# Mutating a minibinder against a Saccharibacillus N-acetyltransferase

The target is an N-acetyltransferase from Saccharibacillus.

Target sequence: MANIEQQEQSFVMTEDGKEVGKVTYMPREDGVWMIDHTFVAESMRGQHAGEKLVGKVVEAARENGVKIDPVCPFAAALFERKEEYNDVWQRD

Starting binder sequence: SLERLLEIFENAKFSAEFQIGIVEDIAGLINEKNIDRVYEVFYNASESEKDKKIIKELFERLKEDGLTPEQRKKVAEEFYKKYFE

Co-folded model of the target and the binder:
């Protein structure tokens, strides 16, 4: 069973002690979080792992009152389609 | 917007699993005028030859005459289940 844990500037998904997914973000000088990398192991296909990982960053951004710049292509495509993320989406 | 999404897809690669999920979400934006362009962009954005085959099959089904947006969404959901569940 896969678990997602927050680390410094990342969320890591593990299954049976093995890293199977990760999303990283870094704060800009203005405090906006850039999602700059998303990785999902092929073994996690069919489980929406990447979407779950980005969702954790969105939750954390909301809790901290910050906006997100989805720089990596996966996150960018996801933000283009999910209207529920618009509240934290830093455009420009 | 569909145009911005296609621009993202033109500049990156995605798995078929992710692409099918996007089709589920954009089924209402796909129509007879744009479906060939959407197909070309998604096909070329596929990560592997295996993924390209899945995307080709999906869009062959989506191009069938008379599909409503809801029917297109259901086709994508069926493909997701077929290949990834």
């Amino acid at each position: 069973m896969a678990n997602i844990e927050q680390q410094e500037q990342s969320f890591v998904m593990t299954e049976d002690g093995k890293e199977v997914g990760k999303v990283t973000y870094m704060p800009r000088e203005d405090g906006v979080w850039m999602i700059d990398h998303t990785f999902v192991a092929e073994s996690m296909r069919g489980q929406h792992a990447g979407e779950k990982l980005v969702g954790k960053v969105v939750e954390a951004a909301r809790e901290n009152g910050v906006k997100i710049d989805p720089v990596c292509p996966f996150a960018a495509a996801l933000f283009e389609r999910k209207e529920e993320y618009n509240d934290v989406w830093q455009r420009d | 917007s569909l145009e911005r999404l296609l621009e993202i897809f033109e500049n990156a690669k995605f798995s078929a699993e992710f692409q099918i999920g996007i089709v589920e979400d954009i089924a209402g934006l796909i129509n007879e005028k744009n479906i060939d362009r959407v197909y070309e962009v998604f096909y070329n954005a596929s990560e592997s030859e295996k993924d390209k085959k899945i995307i080709k099959e999906l869009f062959e089904r989506l191009k069938e005459d008379g599909l409503t947006p809801e029917q297109r969404k259901k086709v994508a959901e069926e493909f997701y289940k077929k290949y990834f569940e």

Every structure here is computed, and every statement about binding is a prediction from a modeled interface rather than a measurement.

## Design 1: L29Q

L29Q scores about level with the starting design, which remains the running best. Neither leucine nor glutamine at this helix 2 position holds a lasting contact with the target, which probably explains why the added polarity matters so little.

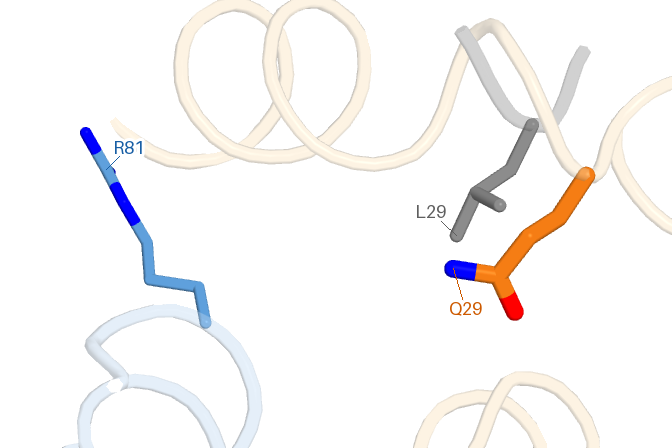
L29Q with target Arg81, showing the old side chain in gray, the new one in orange and the target residue in blue. Only one of the repeated predictions is pictured each time, with dashes for its possible hydrogen bonds; the text goes by what most predictions agree on, which may be fewer bonds.

## Design 2: E85Q

E85Q is predicted to be harmless but no help, and is not kept. It removes a negative side-chain charge from the binder's last residue, which does not engage the target before or after.

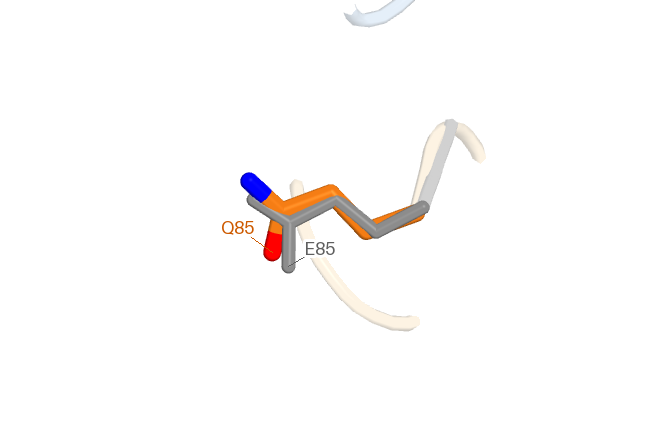
E85Q, with no target residue near enough to draw.

## Design 3: F14H

F14H ranks lower than the running best. Phe14, in the loop between binder helices 1 and 2, rests against target Pro73 and Ala77. Histidine is smaller and more polar, so it plausibly suits this nonpolar patch less well, though the mutant complex is too uncertain to show new contacts.

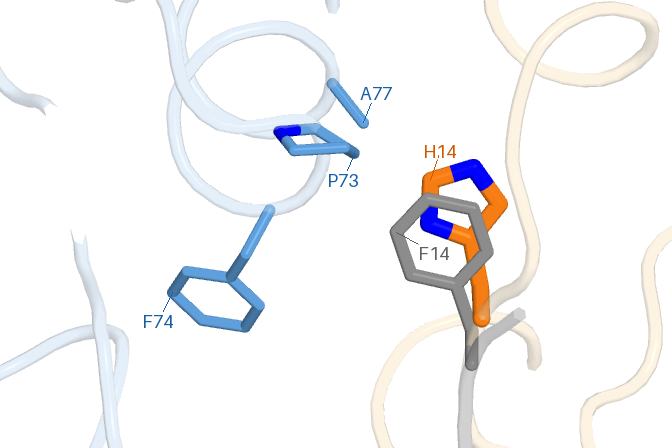
F14H beside target Pro73, Phe74 and Ala77.

## Design 4: I8V/A16V/Y80W

Together, I8V/A16V/Y80W leave the ranking essentially unchanged and are not carried forward. On helix 1, Val8 covers target Ala76 and Ala77 as isoleucine does. On helix 2, position 16 still only grazes target Arg45. On helix 5, Trp80 keeps the tyrosine's contact with target His48 and also reaches Gly46. The mutations may each be neutral, or their effects may cancel.

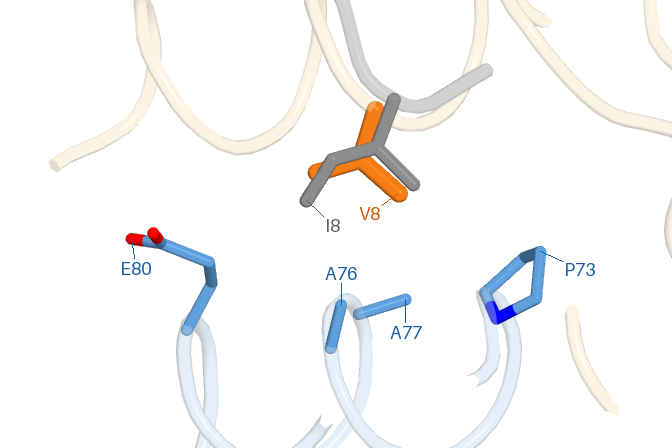
I8V with target Pro73, Ala76, Ala77 and Glu80.

## Design 5: I26W

I26W scores above the starting design and becomes the running best. Ile26 on helix 2 has no persistent target contact, whereas the much larger tryptophan lies against target Glu80 and Arg81. Charged side chains have aliphatic stems that an indole ring can cover, which may account for the gain. Elsewhere, binder Tyr80 gains a hydrogen bond to the backbone of target Gly46, while binder Ile22 loses its packing against target Arg81.

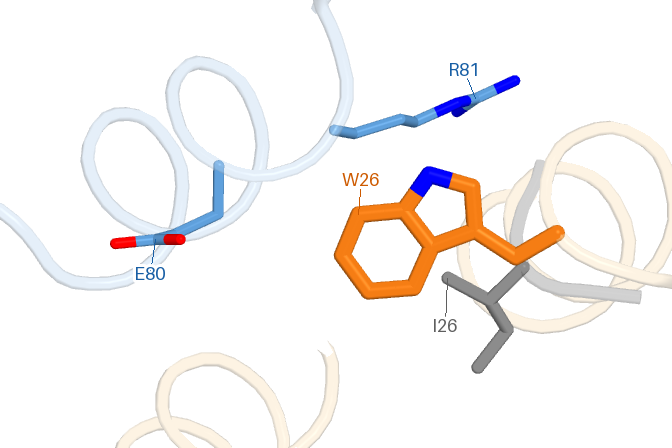
I26W with target Glu80 and Arg81.

## Design 6: A12I

A12I is computed to be unfavorable. Ala12 sits in the same binder loop as Phe14 and touches target Pro73. A bulky, branched side chain may not fit where a methyl group does, but the mutant cannot be placed reliably enough to confirm crowding.

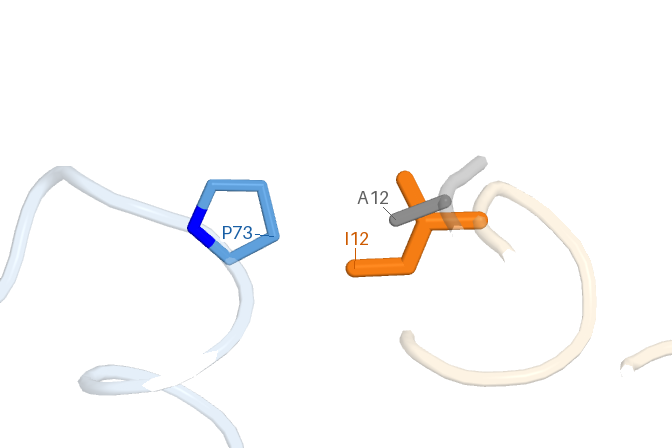
A12I next to target Pro73.

## Design 7: F9Y

F9Y ranks far lower than the running best. Phe9 on helix 1 only brushes target Ala77, and the tyrosine variant has no dependable bound arrangement, so the contacts do not explain the loss. One possibility is that the added hydroxyl disturbs the binder's own packing.

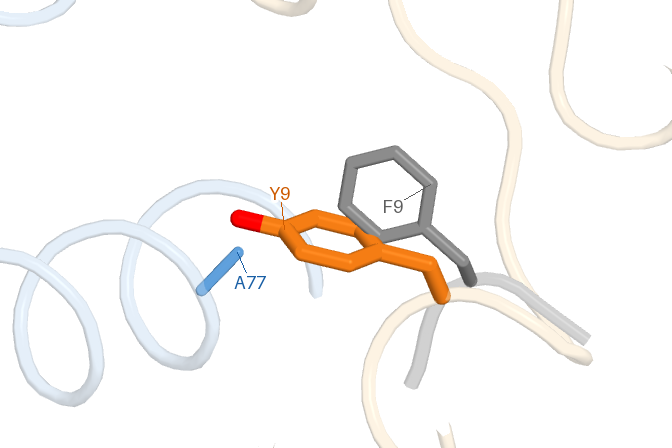
F9Y laid onto the earlier design's pose, with target Ala77.

## Design 8: E17D

E17D is predicted to be helpful and joins I26W in the running best. Glu17 on helix 2 lies against target Gly46 and hydrogen bonds to the backbone of Gly46, Gln47 and His48. Aspartate, one methylene shorter, retains the Gly46 interactions, gives up the others, and adds packing and a salt bridge with target Arg45. The charge is the same, so the benefit probably comes from where the carboxylate sits.

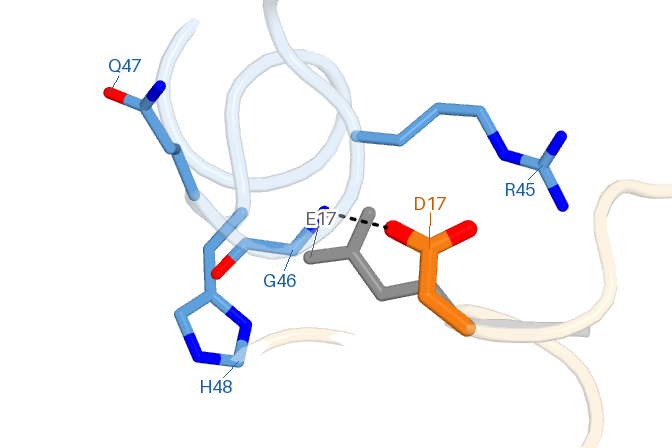
E17D with target Arg45, Gly46, Gln47 and His48.

## Design 9: I22T

I22T ranks alongside the running best and is not adopted here. Ile22 on helix 2 makes only glancing contact with target Arg81, while threonine packs against it and forms a hydrogen bond. Binder Phe18 also gains packing and a backbone hydrogen bond with that arginine. The new contacts bring no clear benefit, perhaps because polar groups must shed water to make them.

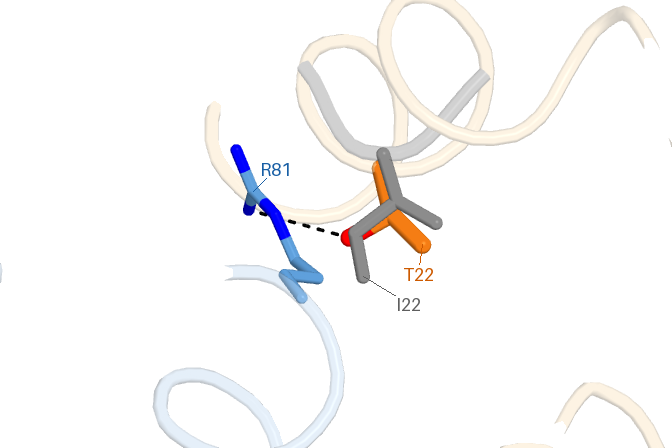
I22T beside target Arg81.

## Design 10: F14L

With F14L, the design scores far below the running best. The binder's loop residue loses target Pro73 and Ala77 and touches Phe74 instead. Since histidine also ranks lower here, neither a ring nor hydrophobicity alone seems sufficient. The patch appears to prefer phenylalanine's broad, nonpolar face.

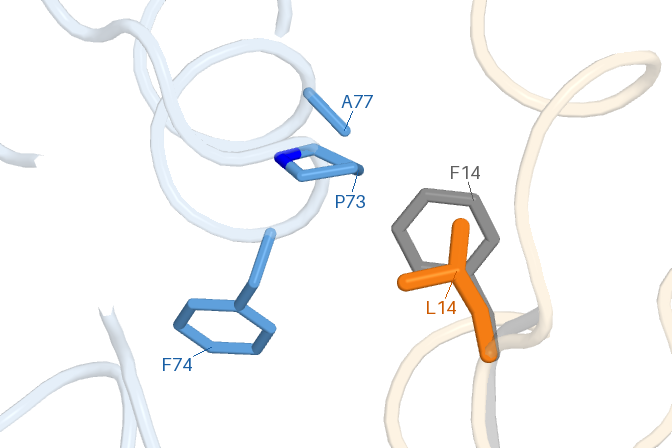
F14L with target Pro73, Phe74 and Ala77.

## Design 11: I22T/W26I/K74R

I22T/W26I/K74R ranks higher and becomes the running best, with Asp17 retained. Thr22 again packs against and hydrogen bonds to target Arg81. Position 26 returns to isoleucine and releases target Glu80 and Arg81, while position 74 on binder helix 5 has no lasting target contact as lysine or arginine. Binder Phe18 and Asp25 now pack against Arg81, Phe18 adding a backbone hydrogen bond, and binder Arg4 loses its salt bridge to Glu80.

I22T is neutral when Trp26 is present, so the tryptophan and the threonine may be competing ways to hold the same arginine. That is an inference, and no single mutation can take the credit.

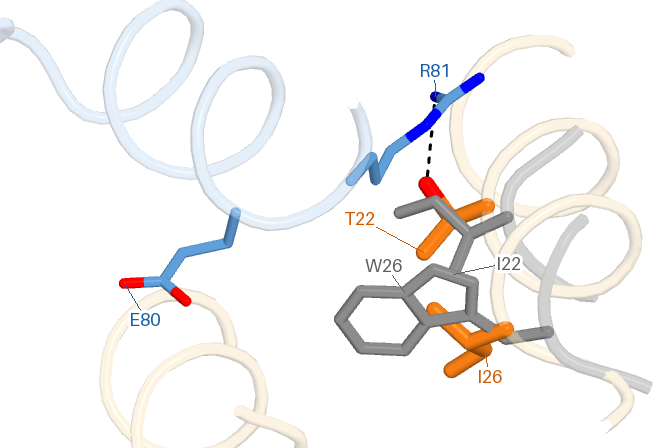
W26I and I22T with target Glu80 and Arg81.

## Design 12: S1N

S1N is computed to be neutral, so Ser1 stays. The serine's backbone hydrogen bond to target Glu80 gives way to a faint contact from asparagine, suggesting that this bond at the binder's N-terminus contributes little.

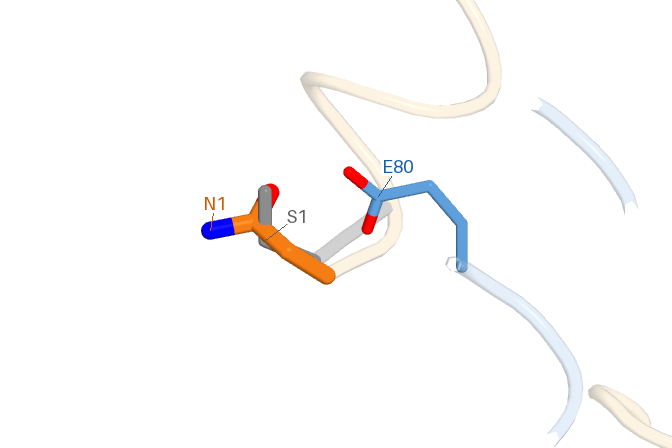
S1N near target Glu80.

## Design 13: S1V/L5V/A16I

Predicted affinity is much lower with S1V/L5V/A16I. Val1 loses the backbone hydrogen bond to target Glu80. On helix 1, Val5 gives up leucine's packing against target Ala77 and merely skims Glu80, while Ile16 loses alanine's slight contact with target Arg45. Binder Arg4 regains its Glu80 salt bridge, but binder Phe18 loses its backbone bond to target Arg81. Given that S1N is tolerated, the shorter side chain at position 5 is a reasonable suspect, though it is not tested alone.

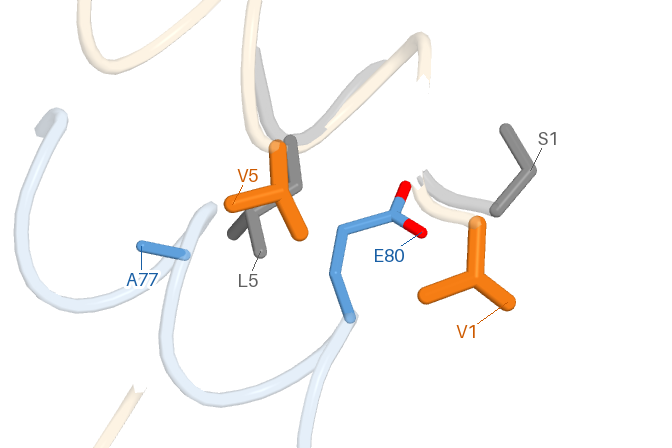
L5V and S1V with target Ala77 and Glu80.

## Design 14: L5Y/F18V/D51Q

L5Y/F18V/D51Q is predicted to be very harmful. The mutant has no trustworthy placement on the target, so only the old contacts offer clues. Leu5 covers target Ala77, Phe18 on helix 2 spans target Phe74, Ala77, Leu78 and Arg81, and Asp51 on helix 4 forms a salt bridge with target Arg45. Valine is probably too small to replace the ring and glutamine lacks the charge, but the effects cannot be separated.

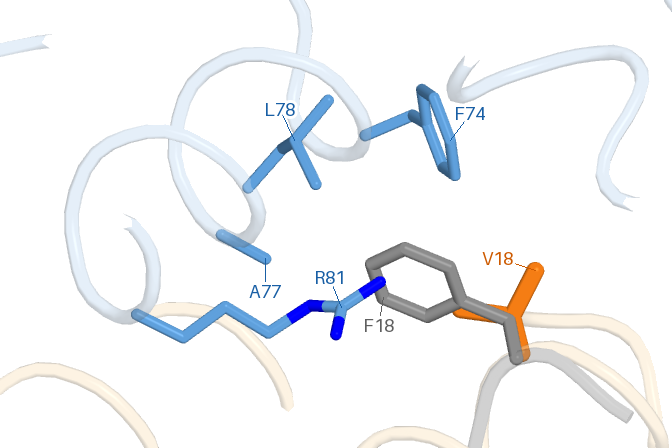
F18V with target Phe74, Ala77, Leu78 and Arg81.

## Design 15: L5Y/D17E/G21E

L5Y/D17E/G21E scores far below the running best. Tyr5 leaves target Ala77 to lie against Glu80 and Arg81 and hydrogen bond to their backbone. Glu17 trades the salt bridge with target Arg45 for its earlier backbone bonds, reversing a helpful mutation. On helix 2, Glu21 replaces glycine's backbone bond to target Arg81 with a salt bridge, and packs against and hydrogen bonds to target His48, but it also approaches the like-charged target Glu51.

Binder Arg4 and Tyr80 gain polar contacts, while Ser1 and Phe18 lose their backbone bonds and Ile8 loses target Pro73. The new interactions apparently cannot offset the lost ones and the possible repulsion.

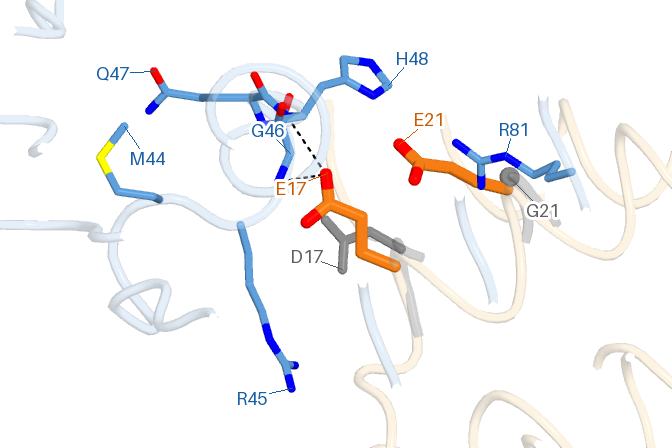
D17E and G21E with target Met44, Arg45, Gly46, Gln47, His48 and Arg81.

## Design 16: L5E/A16L/F84I

L5E/A16L/F84I is computed to be strongly unfavorable. Glu5 abandons target Ala77 and puts a negative charge near target Glu80. Leu16, like alanine, hardly reaches target Arg45. On helix 5, Ile84 only grazes target Arg45 and Gly46, where phenylalanine packs. Binder Asp17 also loses its packing against Arg45, and binder Phe18 and Tyr80 lose hydrogen bonds to the target. Repulsion and looser packing could both contribute.

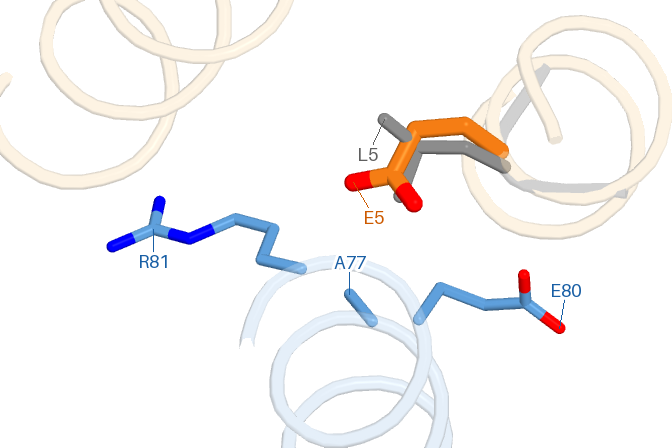
L5E with target Ala77, Glu80 and Arg81.

## The best design and what this target wants

Design 11 is the overall best and ranks far higher than the start, with a confidently predicted interface. Its net mutations are E17D/I22T/K74R.

Final binder sequence: SLERLLEIFENAKFSADFQIGTVEDIAGLINEKNIDRVYEVFYNASESEKDKKIIKELFERLKEDGLTPEQRKRVAEEFYKKYFE

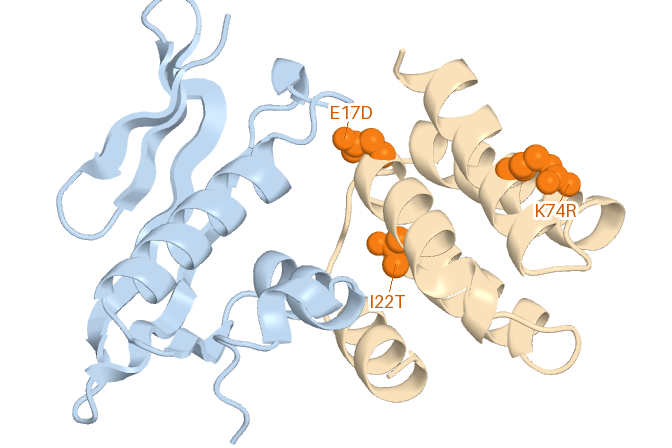
The final complex, with the target in pale blue, the binder in pale orange and side chains that differ from the start as orange spheres.

The predictions favor nonpolar cover over target Pro73, Phe74, Ala76, Ala77 and Leu78, supplied by binder Leu5, Ile8, Ala12, Phe14 and Phe18. Single mutations support a small residue at 12 and phenylalanine at 14, as well as at 9 despite its slight contact. Support for Leu5 and Phe18 comes only from combined mutations, although every design that replaces Leu5 ranks far lower.

At the target's Arg45 to His48 loop, the models prefer the short acid Asp17, accompanied in the best design by binder Asp51 and the aromatic Tyr80 and Phe84. Target Arg81 is held by the hydroxyl-bearing Thr22, the acidic Asp25 and the backbones of binder Phe18 and Gly21.

The predictions argue against adding bulk at binder position 12, replacing the interface phenylalanines and, more tentatively, placing acids near target Glu80 or Glu51. The substitutions tried alone at binder positions 1, 29 and 85 make little difference, and extra hydrogen bonds do not by themselves raise predicted affinity.